Antibody variants against a putative molybdopterin converting factor from Heliobacteriaceae

Sequence of the target, a putative molybdopterin converting factor: MSDHQRDNVAPESITVFVKLFATFRVNRFSTGHMAVPLGATVREVLSALAIPEQEVAICMVNGHSKEIDHILSDGDTLSLFPPVGGG

Starting antibody Fv, with each chain numbered sequentially: VH: QVQLVQSGAEVKKPGSSVKVSCKASGGSLRRLIFSWVRQAPGQGLEYLGWILFYFQLIKYNEKFKGRVTITADKSTSTAYMELSSLRSEDTAVYYCARMIIPDSGYYDNDIYWGQGTMVTVSS VL: DVVMTQSPLSLPVTLGQPASISCRSSQSLLRSYGITNLYWFQQRPGQSPRRLIYKVSNRDSGVPDRFSGSGSGTDFTLKISRVEAEDVGVYYCMQIYGLRLTFGQGTKLEIK

Predicted starting complex, target first:
């Protein structure tokens, strides 16, 4: 993160470490850093990854359960879990 | 629909670097994945890495760890692949290919190839 | 990691005769909900790879019906019912897992 050019700063982005579990990994990835806009919510990450929000059983940010409309911060770890064992 | 145009052929010396560009036109950037693949003369296809373009989520083939760098420029819809410490064995056609994460899920990725960029590494 | 093995690697064929190319994966490609992301590509001399078949057996737009794909689990086949001169090139199977692409070695089809 750079503080050197404040007068002409493009819209800010943050970096979120995304972890996908179980079926969410299929044809995607297991973990990765995503650059998302400042103010992005979990919902925006779900949309970016084509994960229907109705299929999210557990959403955790930094080890704490959060709602889909939770606003993410730079350096957050986001873990997304589908229903397990029978959906 | 989405077209990919790659930068032109390059001749490089061993130990130098090459940076190949791949510009996408048409389609949505937010679900766009660029994959990089190379093909040495008379050989098969070899995967280098991929980037989820807009969100800059990057994964590399571990074989090339430390030598390959993939980046994106959203303002020009262009992905880049840079290969450093070039060797004669890196002589190949370098392809970008795009995939789109479909609205219906992750089970059917349509893949489309750029025209290729010949990189020749010679003394 | 998944390993994709094609056979034969070289396939000389008389014009008008059938051709068959085998692709075997080191582990099952059957995923949850019955999806198998197995593709076949054709690369004509001097050209980029072109998708022929997606998801085992679906022909891409503009691919002639003399091309067919089949298989399941670990064993997959591309067949060309009658080889034409334009079919010369290299054929690759490919699978996608975790967005990582894994290719077979390629099968060079030639007219003998």
């Amino acid at each position: 993160m750079s503080d050197h050019q404040r007068d002409n700063v493009a819209p800010e982005s943050i970096t979120v470490f995304v972890k996908l579990f179980a079926t969410f990994r299929v044809n995607r990835f297991s973990t990765g850093h995503m650059a998302v806009p400042l103010g992005a919510t979990v919902r925006e990450v779900l949309s970016a990854l084509a994960i229907p929000e109705q299929e999210v059983a557990i959403c955790m940010v930094n080890g704490h359960s959060k709602e889909i409309d939770h606003i993410l911060s730079d350096g957050d770890t986001l873990s997304l879990f589908p229903p397990v064992g029978g959906g | 629909q989405v077209q990919l145009v790659q930068s032109g052929a390059e001749v490089k010396k061993p130990g130098s670097s090459v940076k190949v560009s791949c510009k996408a036109s048409g389609g949505s950037l937010r679900r766009l994945i660029f994959s990089w693949v190379r093909q040495a003369p008379g050989q098969g296809l070899e995967y280098l890495g991929w980037i989820l373009f807009y969100f800059q989520l990057i994964k590399y083939n571990e074989k090339f760890k430390g030598r390959v760098t993939i980046t994106a420029d959203k303002s020009t819809s262009t992905a880049y692949m840079e290969l450093s410490s070039l060797r004669s064995e890196d002589t190949a056609v370098y392809y970008c290919a795009r995939m789109i994460i479909p609205d219906s899920g992750y089970y059917d990725n349509d893949i489309y190839w750029g025209q290729g960029t010949m990189v020749t590494v010679s003394s | 990691d998944v390993v994709m093995t094609q056979s034969p690697l070289s396939l000389p064929v008389t014009l008008g005769q059938p051709a068959s190319i085998s692709c075997r994966s080191s582990q099952s490609l059957l995923r949850s909900y019955g999806i198998t992301n197995l593709y076949w590509f054709q690369q004509r001399p001097g050209q980029s790879p072109r998708r022929l078949i997606y998801k085992v057996s679906n022909r891409d737009s503009g691919v002639p019906d003399r091309f067919s794909g089949s298989g399941s689990g670990t064993d997959f086949t591309l067949k060309i019912s009658r080889v034409e001169a334009e079919d010369v090139g290299v054929y690759y199977c490919m699978q996608i897992y975790g967005l990582r692409l894994t290719f077979g070695q390629g099968t060079k089809l030639e007219i003998k």

All structures and binding effects described here are computed predictions, not experimental measurements.

Trial 1 takes the starting antibody as the template, meaning the best design so far, and introduces heavy P102→R in CDR-H3, where the proline grazes target A50. Computed binding goes down. The variant has no reliable modelled placement, so its contacts are unknown, but the proline may help shape the loop.

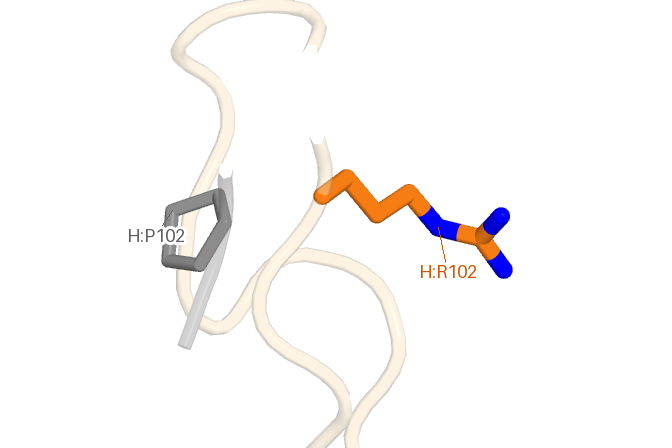
Heavy P102→R, with the old side chain gray and the new one orange; target residues, blue in close-ups, are too distant to appear here. Here and below, any dashes link polar atoms that lie close in one sampled model; the text counts only contacts that most of the models share.

Trial 2 makes heavy N109→L at a CDR-H3 position without consistent target contact. The mutation is predicted to be harmful. The leucine cannot be placed with certainty, and the template's contacts do not explain the loss.

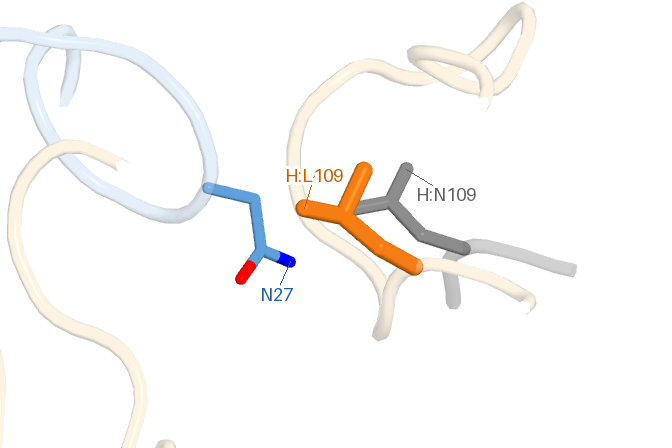
Heavy N109→L beside target N27.

In trial 3, heavy L57→I alters a CDR-H2 leucine that lies against target F29, G32, H33 and M34. The modelled interaction gets weaker. The new contacts are uncertain, but isoleucine branches closer to the backbone and may fit this surface less well despite similar size and hydrophobicity.

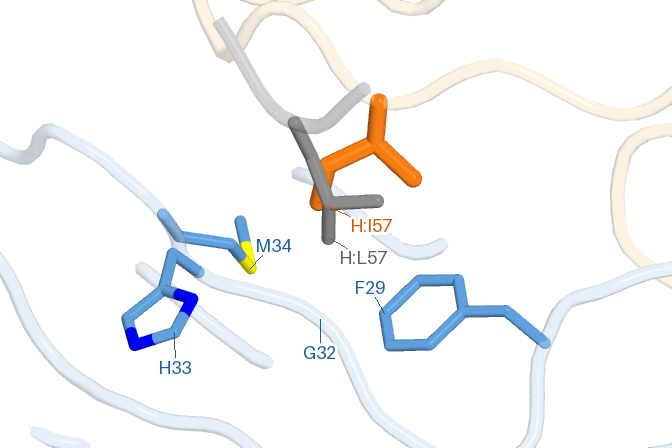
Heavy L57→I with target F29, G32, H33 and M34.

Trial 4 combines heavy R31→K + heavy Y106→F + light L99→Y. Heavy R31 hydrogen-bonds to the target S47 backbone and touches A50, while heavy Y106 contacts target V26 and N27. Light L99 meets target N27 and R28, sharing a backbone hydrogen bond with the latter. The combination underperforms in silico. No dependable arrangement emerges, and the loss cannot be assigned to any one mutation.

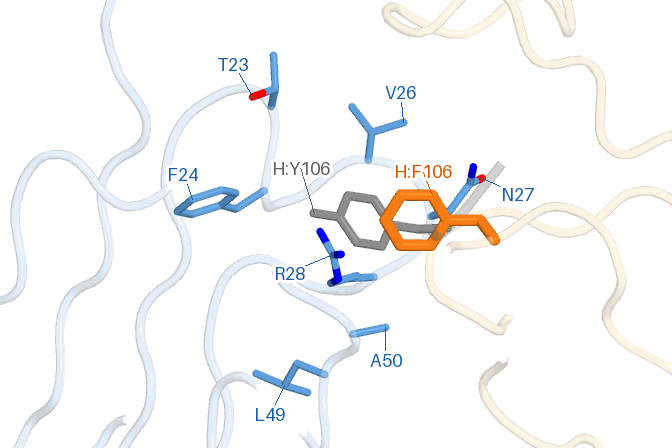
Heavy Y106→F with nearby target residues, including V26, N27 and R28.

Trial 5 tests light L99→I alone, at the CDR-L3 contact with target N27 and R28. This is expected to hurt binding. Although the new geometry is unresolved, branching next to the main chain could disturb the backbone hydrogen bond to target R28.

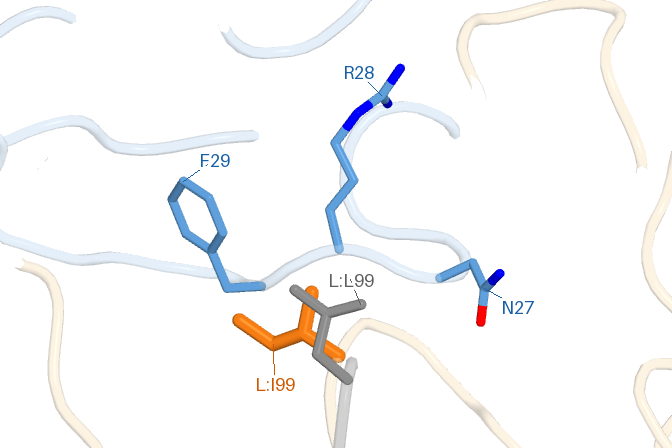
Light L99→I with target N27, R28 and F29.

Trial 6 introduces heavy F55→M + heavy K59→H + heavy D103→L. In CDR-H2, F55 rests against target M34, V36 and A48 and shares a backbone hydrogen bond with A35. Heavy K59 hydrogen-bonds to the target T31 backbone, and heavy D103 skims target A50. Computed binding goes down, and the contacts become uncertain. Removing an aromatic ring from a hydrophobic patch is one possible cause, inseparable here from the other changes.

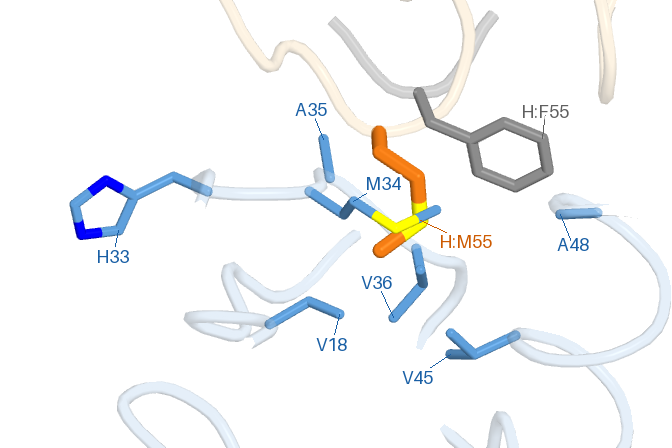
Heavy F55→M at the target surface around M34, A35, V36 and A48.

Trial 7 makes heavy F55→K + heavy N109→Y + light G98→H. The phenylalanine covers the target M34 patch, the asparagine has no regular partner, and the glycine brushes target N27, R28 and F29. Together the mutations are predicted to be harmful. The complex is poorly defined; a charged lysine may suit the nonpolar patch badly, though either enlarged side chain could also contribute.

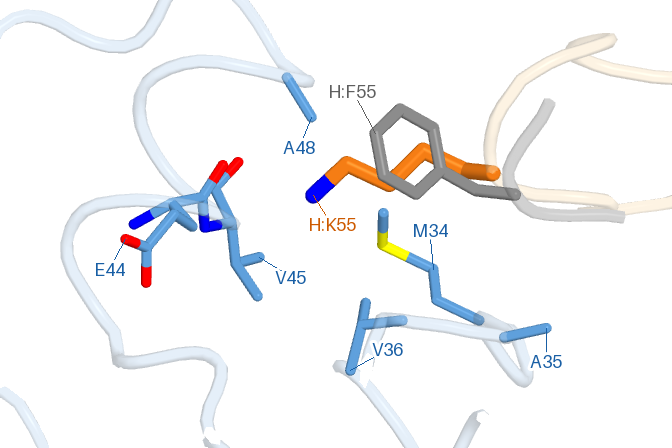
Heavy F55→K near target M34, V36, E44 and A48.

In trial 8, heavy Y106→D replaces the CDR-H3 ring that leans on target V26 and N27. The modelled interaction gets weaker. The aspartate's contacts are unknown, but a short, charged side chain is probably a poor substitute for a ring beside valine.

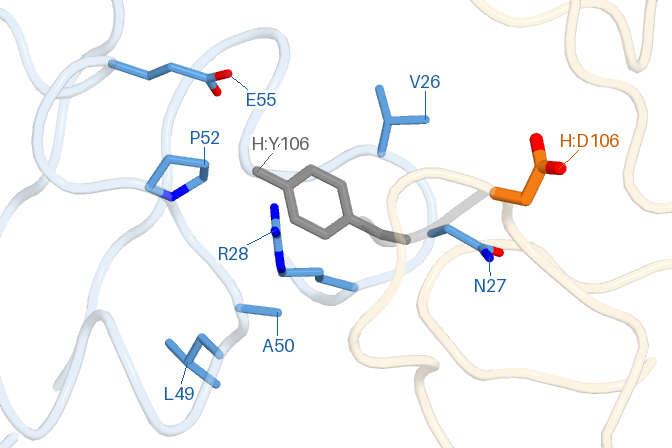
Heavy Y106→D with target V26, N27 and their neighbours, including E55.

Trial 9 combines heavy W50→M + heavy F55→S + heavy P102→G. The tryptophan contacts target F29, the phenylalanine meets target M34, V36 and A48, and the proline just reaches target A50. The variant underperforms in silico and has no trustworthy placement. Lost aromatic surface and a looser CDR-H3 are both plausible causes.

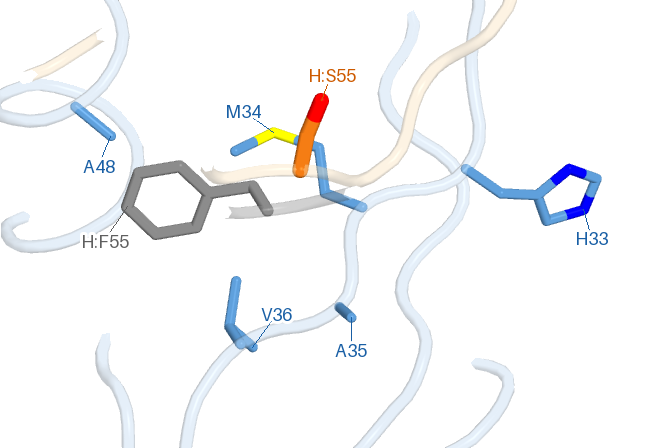
Heavy F55→S facing target H33, M34, A35, V36 and A48.

Trial 10 places heavy R31→V in CDR-H1, where arginine touches target A50 and hydrogen-bonds to the S47 backbone. The mutation is expected to hurt. The new interface is uncertain, but valine lacks arginine's reach and side-chain hydrogen-bond donors, which may account for the result.

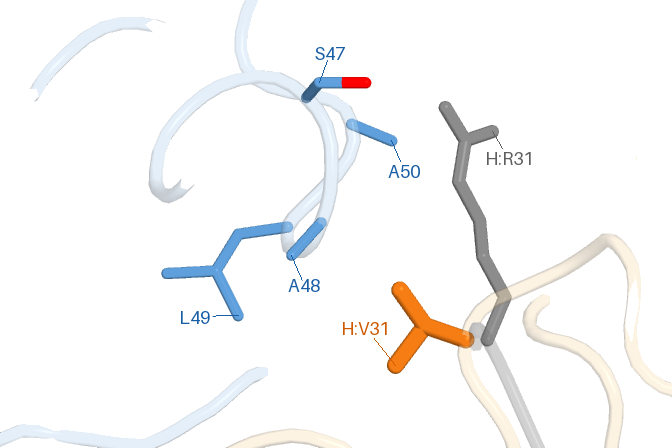
Heavy R31→V with target S47, A48, L49 and A50.

Trial 11 makes heavy Y54→M at a CDR-H2 residue in only glancing contact with target A35. Computed binding goes down. The methionine has no dependable position, and so marginal an original contact offers little explanation.

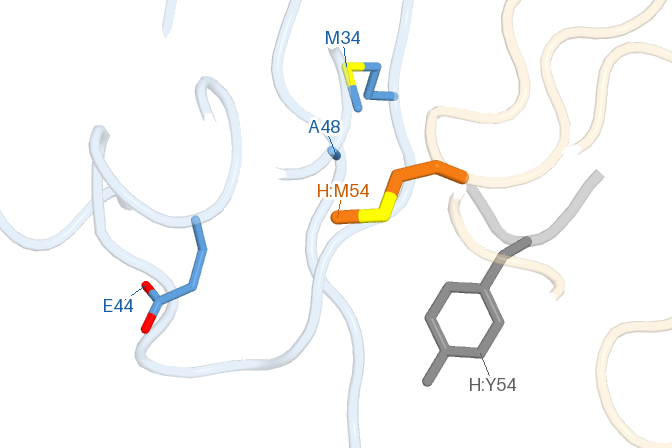
Heavy Y54→M with target M34, E44 and A48.

Trial 12 returns to the tyrosine against target V26 and N27 with heavy Y106→H. The modelled interaction gets weaker, with the new contacts unresolved. Taken with the aspartate result, this suggests that the position benefits from tyrosine's larger nonpolar surface.

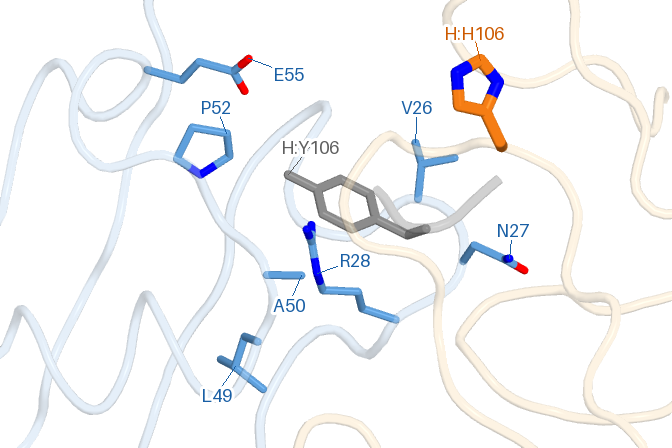
Heavy Y106→H with target residues including V26, N27 and R28.

Trial 13 introduces heavy W50→G + heavy F55→D + heavy Y107→E. These rings respectively contact target F29, cover the target M34 patch and graze target N27. The set is predicted to be harmful. No clear binding arrangement remains. Stripping aromatic side chains from hydrophobic partners is a likely cost, although no mutation is isolated.

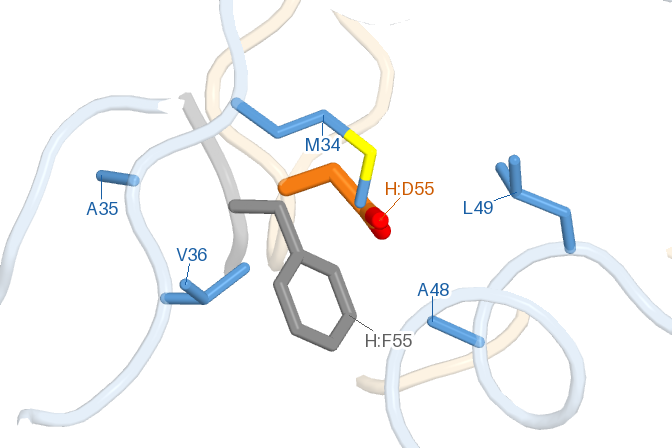
Heavy F55→D opposite target M34, A35, V36, A48 and L49.

Trial 14 tests heavy R30→S + heavy W50→N + light N37→S. The arginine lightly touches target A48, the tryptophan lies on target F29, and the CDR-L1 asparagine hydrogen-bonds to target N27. This variant underperforms in silico. Its contacts cannot be assigned, but each replacement is shorter and might fail to reach its partner. The template is still the starting antibody.

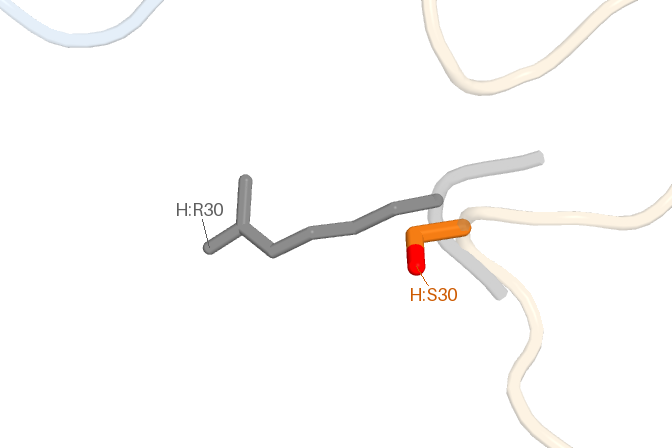
Heavy R30→S, with no target residue near enough to be drawn.

Trial 15 makes heavy F55→Y, adding a hydroxyl to the ring that sits on target M34, V36 and A48. Computed binding goes up sharply, and the variant becomes the template. Tyrosine keeps that packing and the backbone hydrogen bond with target A35, while also contacting and hydrogen-bonding to target E44. Heavy R30 gains a salt bridge to the same glutamate. The likely advantage is that tyrosine preserves the aromatic fit while engaging a polar group at the edge of the patch.

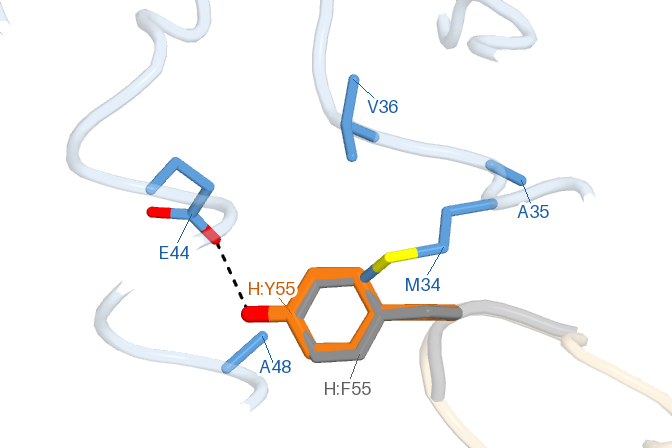
Heavy F55→Y with target M34, A35, V36, E44 and A48.

In trial 16, heavy Y107→G removes a CDR-H3 side chain that, in the current template, rests against target N27. The modelled interaction gets stronger, and the mutation is carried forward. Glycine itself hardly reaches N27, but heavy I101 now contacts target L49, heavy P102 meets target N27, and heavy S104 shares a backbone hydrogen bond with target A50. Heavy R31 loses its bond to target S47. Less bulk or greater backbone freedom probably lets the rest of the loop settle against the target.

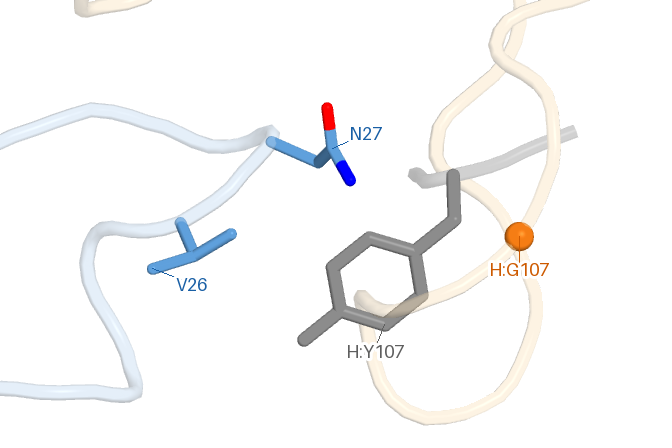
Heavy Y107→G beside target V26 and N27.

Trial 17 combines heavy G105→R + light S32→P + light G98→D. Heavy G105 hydrogen-bonds through its backbone to target N27, light S32 touches target T23, and light G98 skims target R28 and F29. The combination outperforms the template in silico and replaces it.

Heavy R105 forms a salt bridge with target E55, and light P32 contacts target T23 and V26. Light D98 lies against target F29 and hydrogen-bonds to both the backbone and side chain of S30. Elsewhere, heavy N109 touches target N27 and bonds to its backbone, and light Y33 hydrogen-bonds to target T23. The salt bridge and hydrogen bond to target E44 disappear, as does the bond from heavy S104 to target A50. The new polar pairings and packing appear to outweigh these losses, but each mutation's share is unknown.

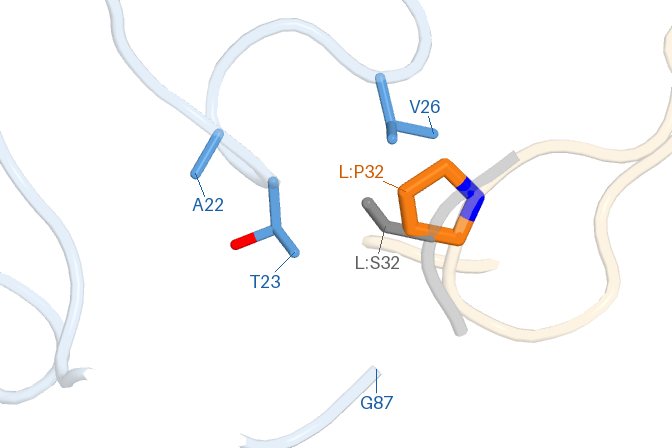
Light S32→P with target A22, T23, V26 and G87.

Trial 18 introduces light L99→K, where leucine now contacts target R28 and F29. The mutation is predicted to be harmless, leaving computed binding about the same, and the template keeps leucine. Lysine retains contact with target R28 and hydrogen-bonds to the N27 backbone, but gives up F29. Heavy R31 and Q56 gain contacts with target A48 and A35 respectively, and heavy K59 gains a hydrogen bond to target T31, while heavy N109 loses its hold on target N27. These exchanges seem to cancel.

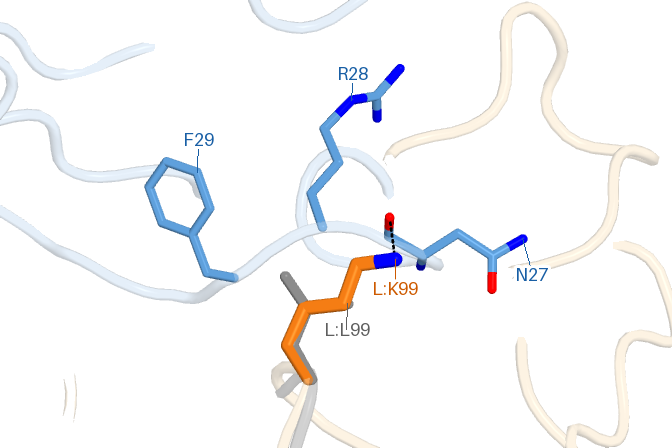
Light L99→K with target N27, R28 and F29.

The best design overall comes from trial 17 and carries heavy F55→Y + heavy G105→R + heavy Y107→G + light S32→P + light G98→D. It far outperforms the starting antibody in silico, and its interface is modelled with confidence.

Its sequence is: VH: QVQLVQSGAEVKKPGSSVKVSCKASGGSLRRLIFSWVRQAPGQGLEYLGWILFYYQLIKYNEKFKGRVTITADKSTSTAYMELSSLRSEDTAVYYCARMIIPDSRYGDNDIYWGQGTMVTVSS VL: DVVMTQSPLSLPVTLGQPASISCRSSQSLLRPYGITNLYWFQQRPGQSPRRLIYKVSNRDSGVPDRFSGSGSGTDFTLKISRVEAEDVGVYYCMQIYDLRLTFGQGTKLEIK

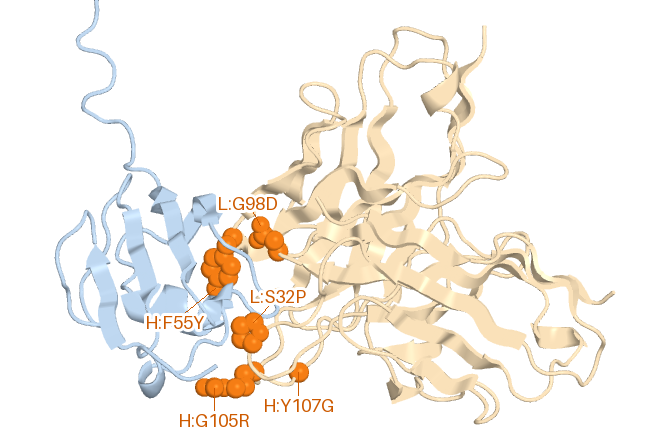
The whole final complex, with the target pale blue, the antibody pale orange and the side chains that differ from the start as orange spheres.

The predictions favor a binder that covers the target's hydrophobic surface with CDR-H2: heavy W50 on target F29, heavy L57 along target F29 and G32 to M34, and heavy Y55 over target M34, V36 and A48, its backbone paired with A35. Tyrosine is the preferred residue among those tried at heavy 55, although its hydrogen bond to target E44 does not persist in the best design.

Around target N27, they favor glycine at heavy 107, with packing from heavy P102 and hydrogen bonds from the G107 backbone, heavy N109 and light N37. Nearby, heavy I101 supplies nonpolar contact with target R28 and L49. Supported only as a group are a positive side chain at heavy 105 facing target E55, a proline at light 32 against target T23 and V26, and a hydrogen-bond acceptor at light 98 for target S30. Light 99 tolerates lysine as well as leucine.

Judged in the starting antibody, the predictions disfavor isoleucine at heavy 57 or light 99, valine at heavy 31, and smaller polar residues at heavy 106, along with every tested combination that removes the ring at heavy 50 or 55. They also favor keeping heavy Y54, P102 and N109 over the replacements tried, so a residue with little target contact is not necessarily free to change.